User: The target is a globin from Methylococcaceae: MNQFNDSFERCINDPLFLDQFYEVFLSSSDEISGMFTDTDMGTQKAMLMTSLVYMSRAHKGSLASIAEKHNKHNLNINPYLYALWLDSLIAAAKSIDPLFDDMTERLWRETLQQGIDFMVSQYD

The starting design is a 78-residue minibinder: SPRRRMLLRKKRKHEENIQTLSETLAGAQAMLREIEASGAVGEDEKALTARLVQAIKNFIEREKAYLRGLIREIEGML

What is the site like?

Model: It is mostly helical, mixing nonpolar and aromatic target residues such as Phe8, Ala46, Met49, Val53 and Tyr54 with polar and charged ones such as Asn5, Glu9 and Arg57. Every structure and binding outcome here is computed, not measured. Each mutant is made from the template, meaning the best design so far, and compared with it.

User: The starting binder has no reliable pose, so its Met31 in helix 1 and Phe59 in helix 2 have no assignable contacts. Are M31F and F59I together expected to increase affinity?

Model: No; a decrease is expected. The mutant cannot be placed reliably either, so contacts offer no explanation.

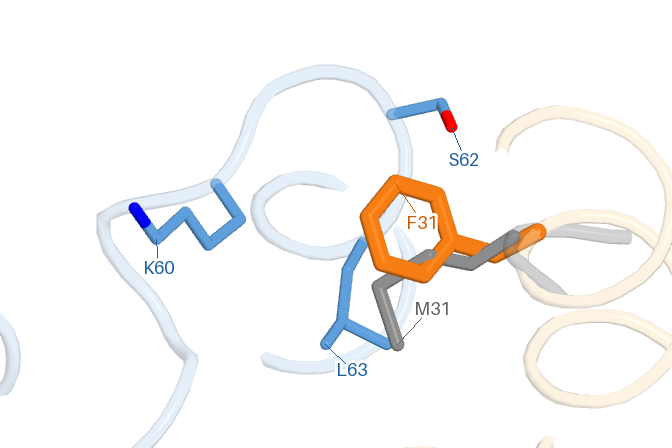
M31F near target Lys60, Ser62 and Leu63, with the old binder overlaid on the new pose, the old side chain gray, the new one orange and target residues blue. Only one of the repeated predictions is pictured each time, with dashes for its possible hydrogen bonds; the discussion ignores those that don't recur across predictions.

User: Binder Glu45 and Ala55, in helix 2, also lack defined partners. What is the net effect of E45R with A55E?

Model: A predicted net loss in binding. One mutation reverses a charge and the other adds one, but the pose stays uncertain and neither can be singled out.

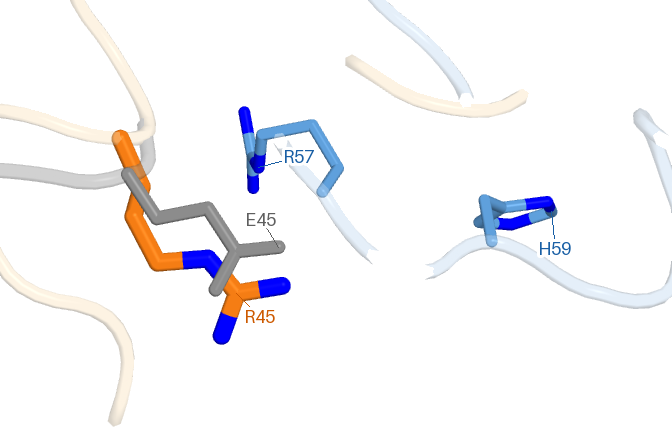
E45R with target Arg57 and His59.

User: Is R51V, replacing a helix 2 arginine whose contacts are unknown, likely to strengthen binding?

Model: No, it is predicted to be about neutral, and the template stays. Val51 does rest against target Phe8 and Glu9, but that brings no clear advantage.

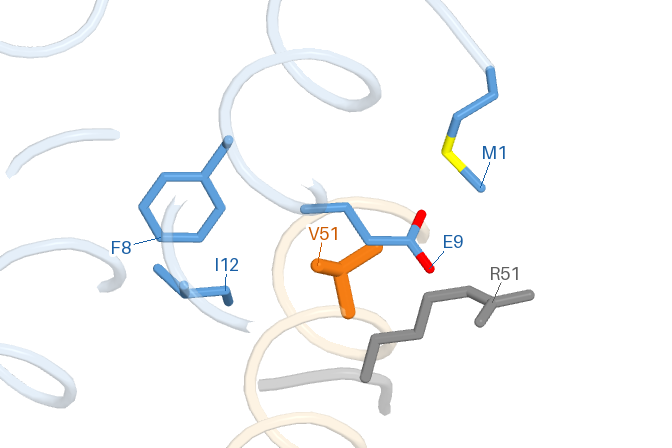
R51V with target Met1, Phe8, Glu9 and Ile12.

User: Binder Asn17, in helix 1, has no established partner either. Is N17I expected to increase affinity?

Model: Yes, an increase is expected, and this mutant becomes the template. Ile17 lies against target Gly42. Glycine leaves its backbone accessible, so a nonpolar side chain may settle there and help position this version of the binder.

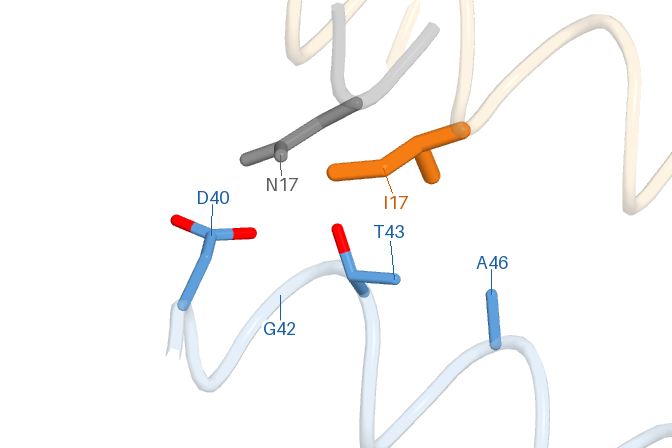
N17I with target Asp40, Gly42, Thr43 and Ala46.

User: In this template, Arg62 of helix 2 touches target Pro15. What does R62M do to binding overall?

Model: The prediction is a net loss, and the pose becomes uncertain. Methionine keeps a long, flexible chain, so arginine's charge or extra reach may be what is missed.

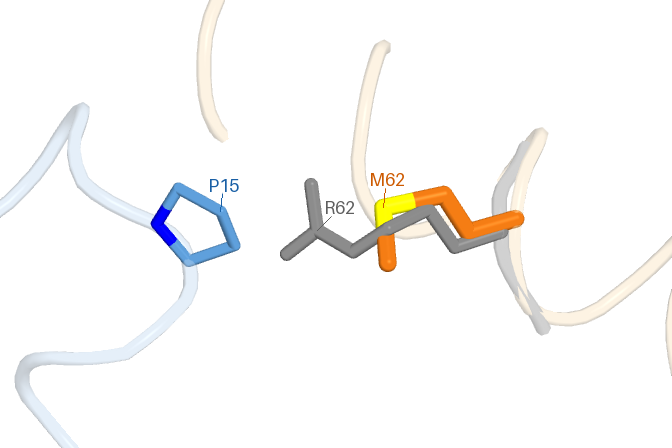
R62M with target Pro15, the mutant overlaid on the earlier pose.

User: Binder Asp44, in helix 2, only grazes target Asn2 and Asn5. Is D44T likely to strengthen binding?

Model: No, weaker binding is predicted, with no dependable pose. Such faint contacts explain little, though threonine's branched side chain may suit this part of the helix less well.

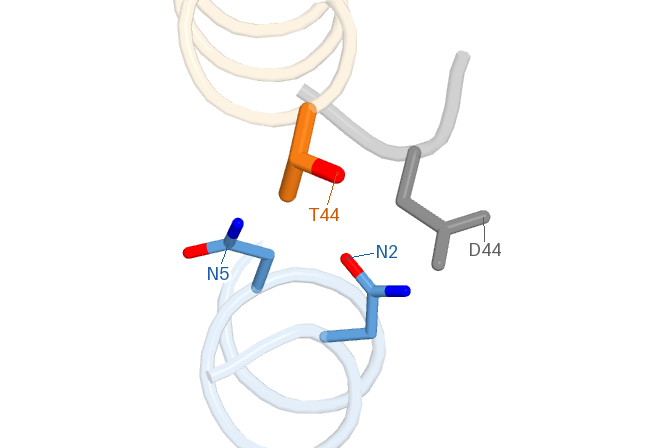
D44T with target Asn2 and Asn5.

User: Binder Glu45 forms a salt bridge with target Arg57, while binder Phe59 meets target Leu18 and Met49. Should E45Q with F59A raise affinity?

Model: No; a large decrease is expected, and the binder loses its defined placement. Glutamine lacks the charge for a salt bridge and alanine lacks the ring for nonpolar packing. Either loss, or both, could be responsible.

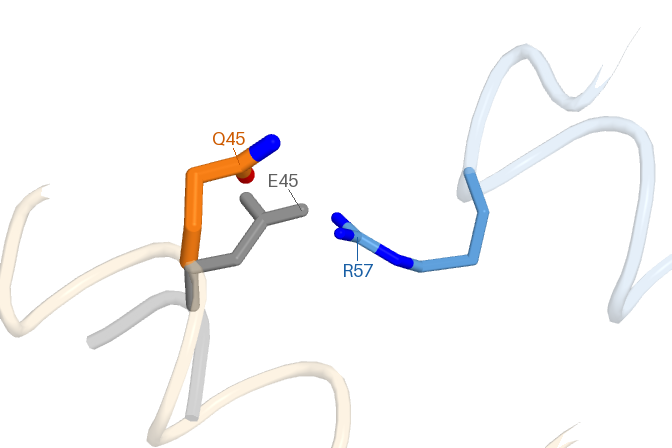
E45Q with target Arg57.

User: What is the net effect of F59I alone, replacing that ring against target Leu18 and Met49?

Model: A net loss in predicted binding. Ile59 keeps target Met49 but loses Leu18, and the salt bridge from binder Glu45 to target Arg57 disappears too. Being hydrophobic seems insufficient here; phenylalanine's reach and flat shape probably matter.

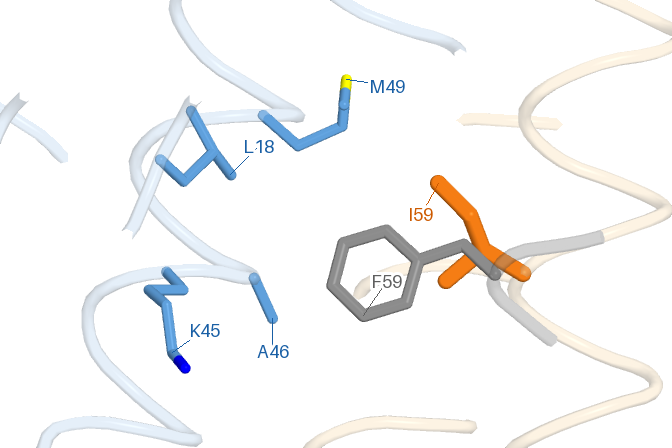
F59I with target Leu18, Lys45, Ala46 and Met49.

User: Binder Met31 leans on target Tyr54. Is M31A likely to strengthen binding?

Model: No, it is predicted to weaken it, leaving the pose unresolved. Methionine can mould itself against an aromatic ring, and alanine is probably too short to do so.

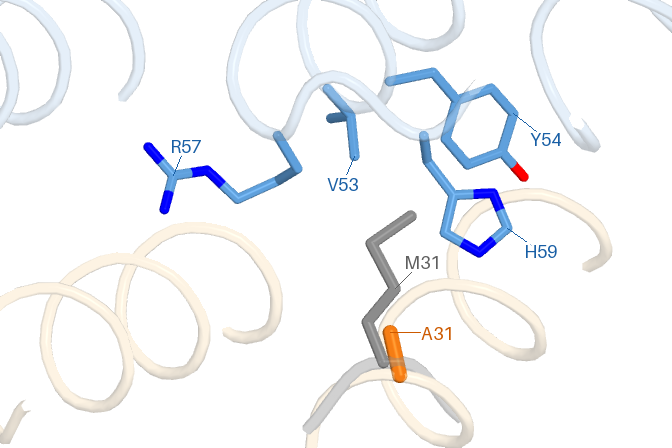
M31A with target Val53, Tyr54, Arg57 and His59, the mutant overlaid on the earlier pose.

User: Binder Leu48, in helix 2, sits against target Asn5 and Arg57. Is L48F expected to increase affinity?

Model: Yes, an increase is expected, so L48F joins N17I in the template. Phe48 keeps both partners and also reaches target Phe8, while binder Glu45 gains a hydrogen bond to target Asn5. The broader ring plausibly fills space that leucine leaves open.

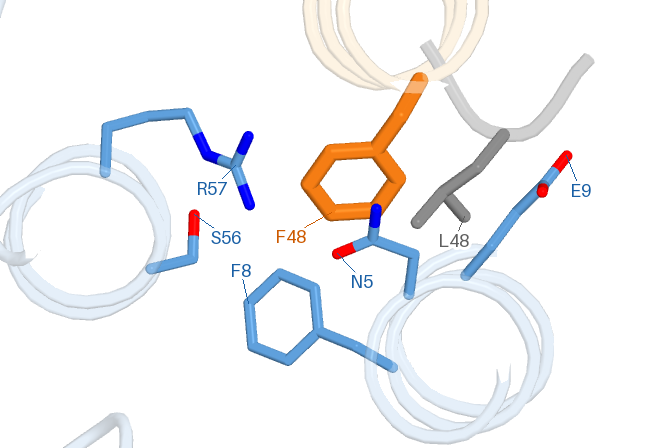
L48F with target Asn5, Phe8, Glu9, Ser56 and Arg57.

User: With Phe48 touching target Asn5, Phe8 and Arg57, what is the net effect of F48Y?

Model: A large net gain in predicted binding, and Tyr48 is carried forward. It hydrogen-bonds to the backbone of target Asn5 and contacts Asn5, Glu9 and Arg57. Tyrosine adds only a hydroxyl, which probably anchors the ring through that bond.

Other contacts rearrange as well. Binder Ile17 moves from target Gly42 to Asp40, and binder Leu52 gains target Glu9. Binder Thr24 gives up a hydrogen bond to target Thr50 and replaces binder Leu21 against target Ala46.

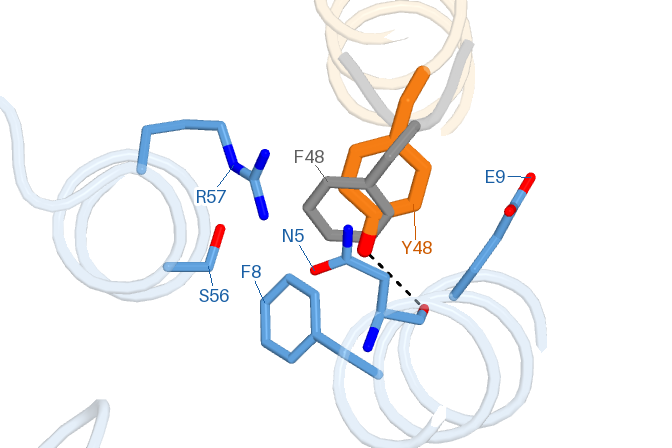
F48Y with target Asn5, Phe8, Glu9, Ser56 and Arg57.

User: Binder Ile17 now rests on target Asp40. Is the reversion I17N likely to strengthen binding?

Model: No, much weaker binding is predicted. Asn17 hydrogen-bonds to the target's Gly42 backbone and Thr43 and touches its Ala46. However, the pose shifts, and binder Tyr48 loses its bond to target Asn5 and its contact with Glu9. The new hydrogen bonds may come at the expense of a more valuable anchor.

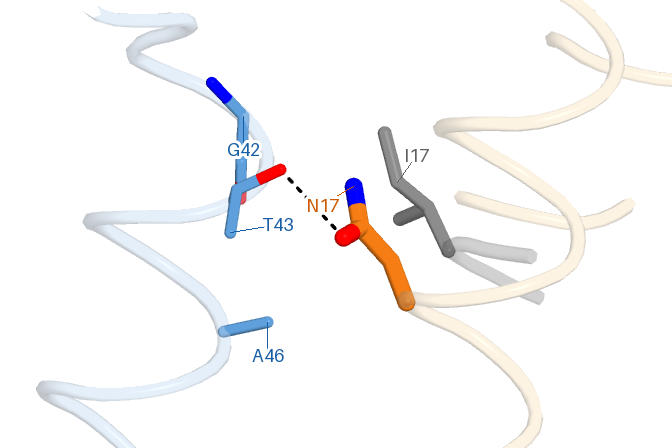
I17N with target Gly42, Thr43 and Ala46, the old binder overlaid on the new pose.

User: Binder Gln29, in helix 1, has no lasting target contact, while Phe59 now meets target Lys45, Ala46 and Met49. Is Q29K with F59Y expected to increase affinity?

Model: No; a large decrease is expected. Lys29 finds no regular partner, and Tyr59 touches target Leu18 and Met49. Helix 1 contacts rearrange, and binder Tyr48 again loses its backbone hydrogen bond. A hydroxyl may fit poorly in this largely nonpolar spot, though the two mutations cannot be separated.

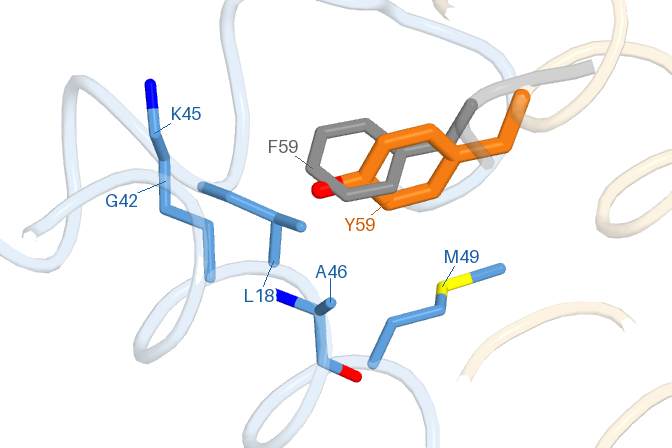
F59Y with target Leu18, Gly42, Lys45, Ala46 and Met49.

User: In helix 2, Ala55 just brushes target Ile12, Asn13 and Met49, and Ile56 sits on target Met49, Thr50 and Val53. What is the net effect of A55Y with I56M?

Model: A net loss in modelled binding. Tyr55 hydrogen-bonds to target Glu9 and presses against Glu9, Ile12 and Asn13, while Met56 keeps isoleucine's partners. Binder Met31 gains target His59, but binder Thr24 and Ile60 both lose target Ala46. Either mutation could be disturbing how the helices sit.

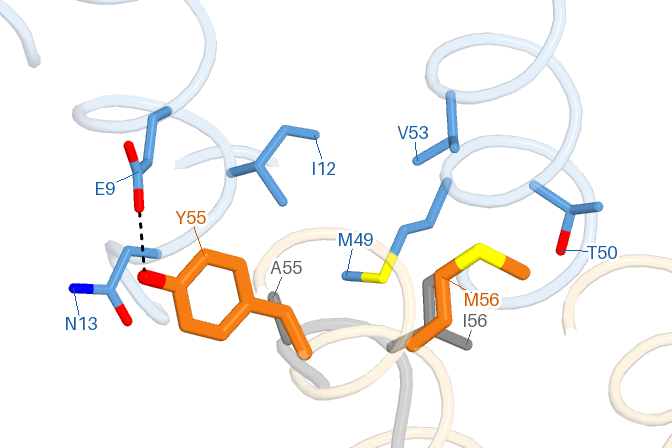
I56M and A55Y with target Glu9, Ile12, Asn13, Met49, Thr50 and Val53.

User: Is A55F alone, at that lightly touching alanine, likely to strengthen binding?

Model: No, the prediction is weaker binding. Phe55 contacts target Ile12 and Asn13. Binder Ile17 and Thr24 switch partners, binder Phe59 gains target Leu18, and binder Leu52 loses target Glu9. A bulky ring here seems to displace existing contacts, so a small residue need not mark a gap worth filling.

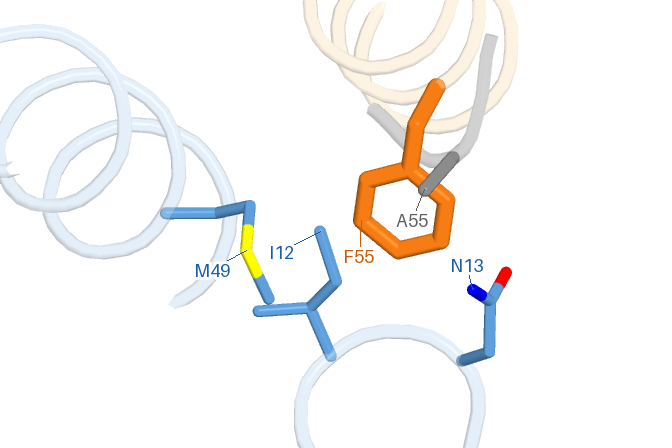
A55F with target Ile12, Asn13 and Met49.

User: In helix 1, Arg3 makes no consistent target contact, and Ile17 still rests on target Asp40. Is R3Y with I17N expected to increase affinity?

Model: Yes, an increase is expected, and both enter the template. Tyr3 has no stable partner, and Asn17 stays against target Asp40. Binder Thr20 and Leu21 gain target Thr43, binder Glu63 gains target Gly42, and binder Thr24 loses target Ala46.

Since I17N alone fares far worse on the same template, R3Y appears to change how Asn17 is accommodated. The contacts do not explain how.

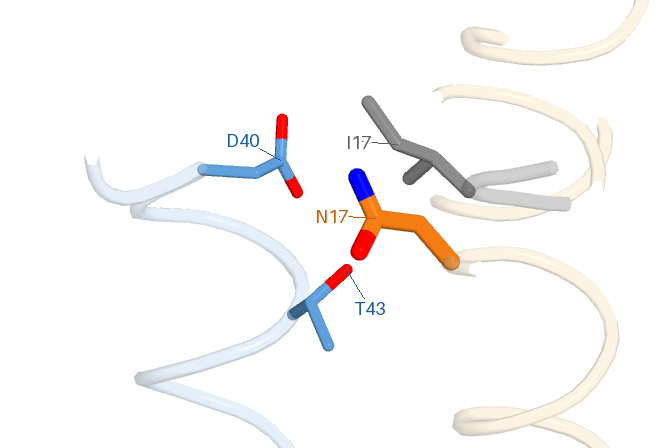
I17N with target Asp40 and Thr43.

User: Which design comes out best overall?

Model: The one just described: SPYRRMLLRKKRKHEENIQTLSETLAGAQAMLREIEASGAVGEDEKAYTARLVQAIKNFIEREKAYLRGLIREIEGML

It is predicted to bind far better than the start, yet differs only by R3Y and L48Y, since position 17 is back to asparagine.

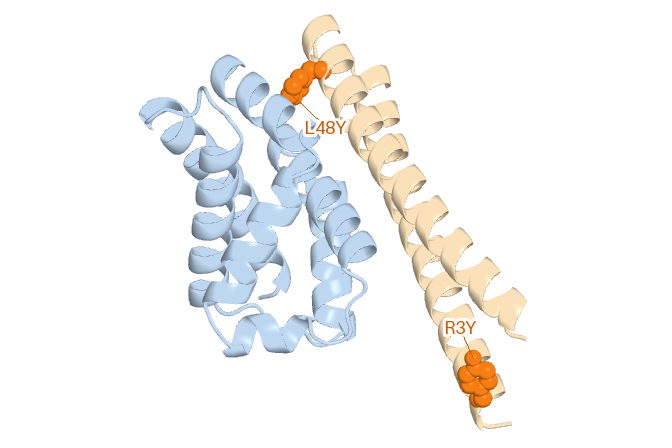
The whole final complex, with the target pale blue, the binder pale orange and side chains that differ from the start as orange spheres.

User: What does this target want from a binder?

Model: Most clearly, the predictions favor tyrosine at binder position 48, packed against the target's Asn5, Glu9 and Arg57 and hydrogen-bonded to its Asn5 backbone. Nearby, binder Glu45 and Arg51 form salt bridges with target Arg57 and Glu9 respectively, though Arg51 is replaceable in the starting design.

They also favor a nonpolar face on helix 2, where Leu52, Ile56, Phe59 and Ile60 cover the target around Phe8, Ala46, Met49 and Val53. On helix 1, a long side chain like Met31 suits target Tyr54, which also hydrogen-bonds to the binder's backbone at Gly27 and Ala28. Binder Thr20, Leu21 and Thr24 cover target Thr43 and Thr50. Position 17 depends on context: isoleucine is favored alongside Arg3, while asparagine does well with Tyr3.

The predictions argue against bulky rings at binder position 55, shortening Met31, and replacing Phe59, Asp44 or Arg62 with the residues tried. They also disfavor changes that gain local contacts while pulling Tyr48 off its hydrogen bond.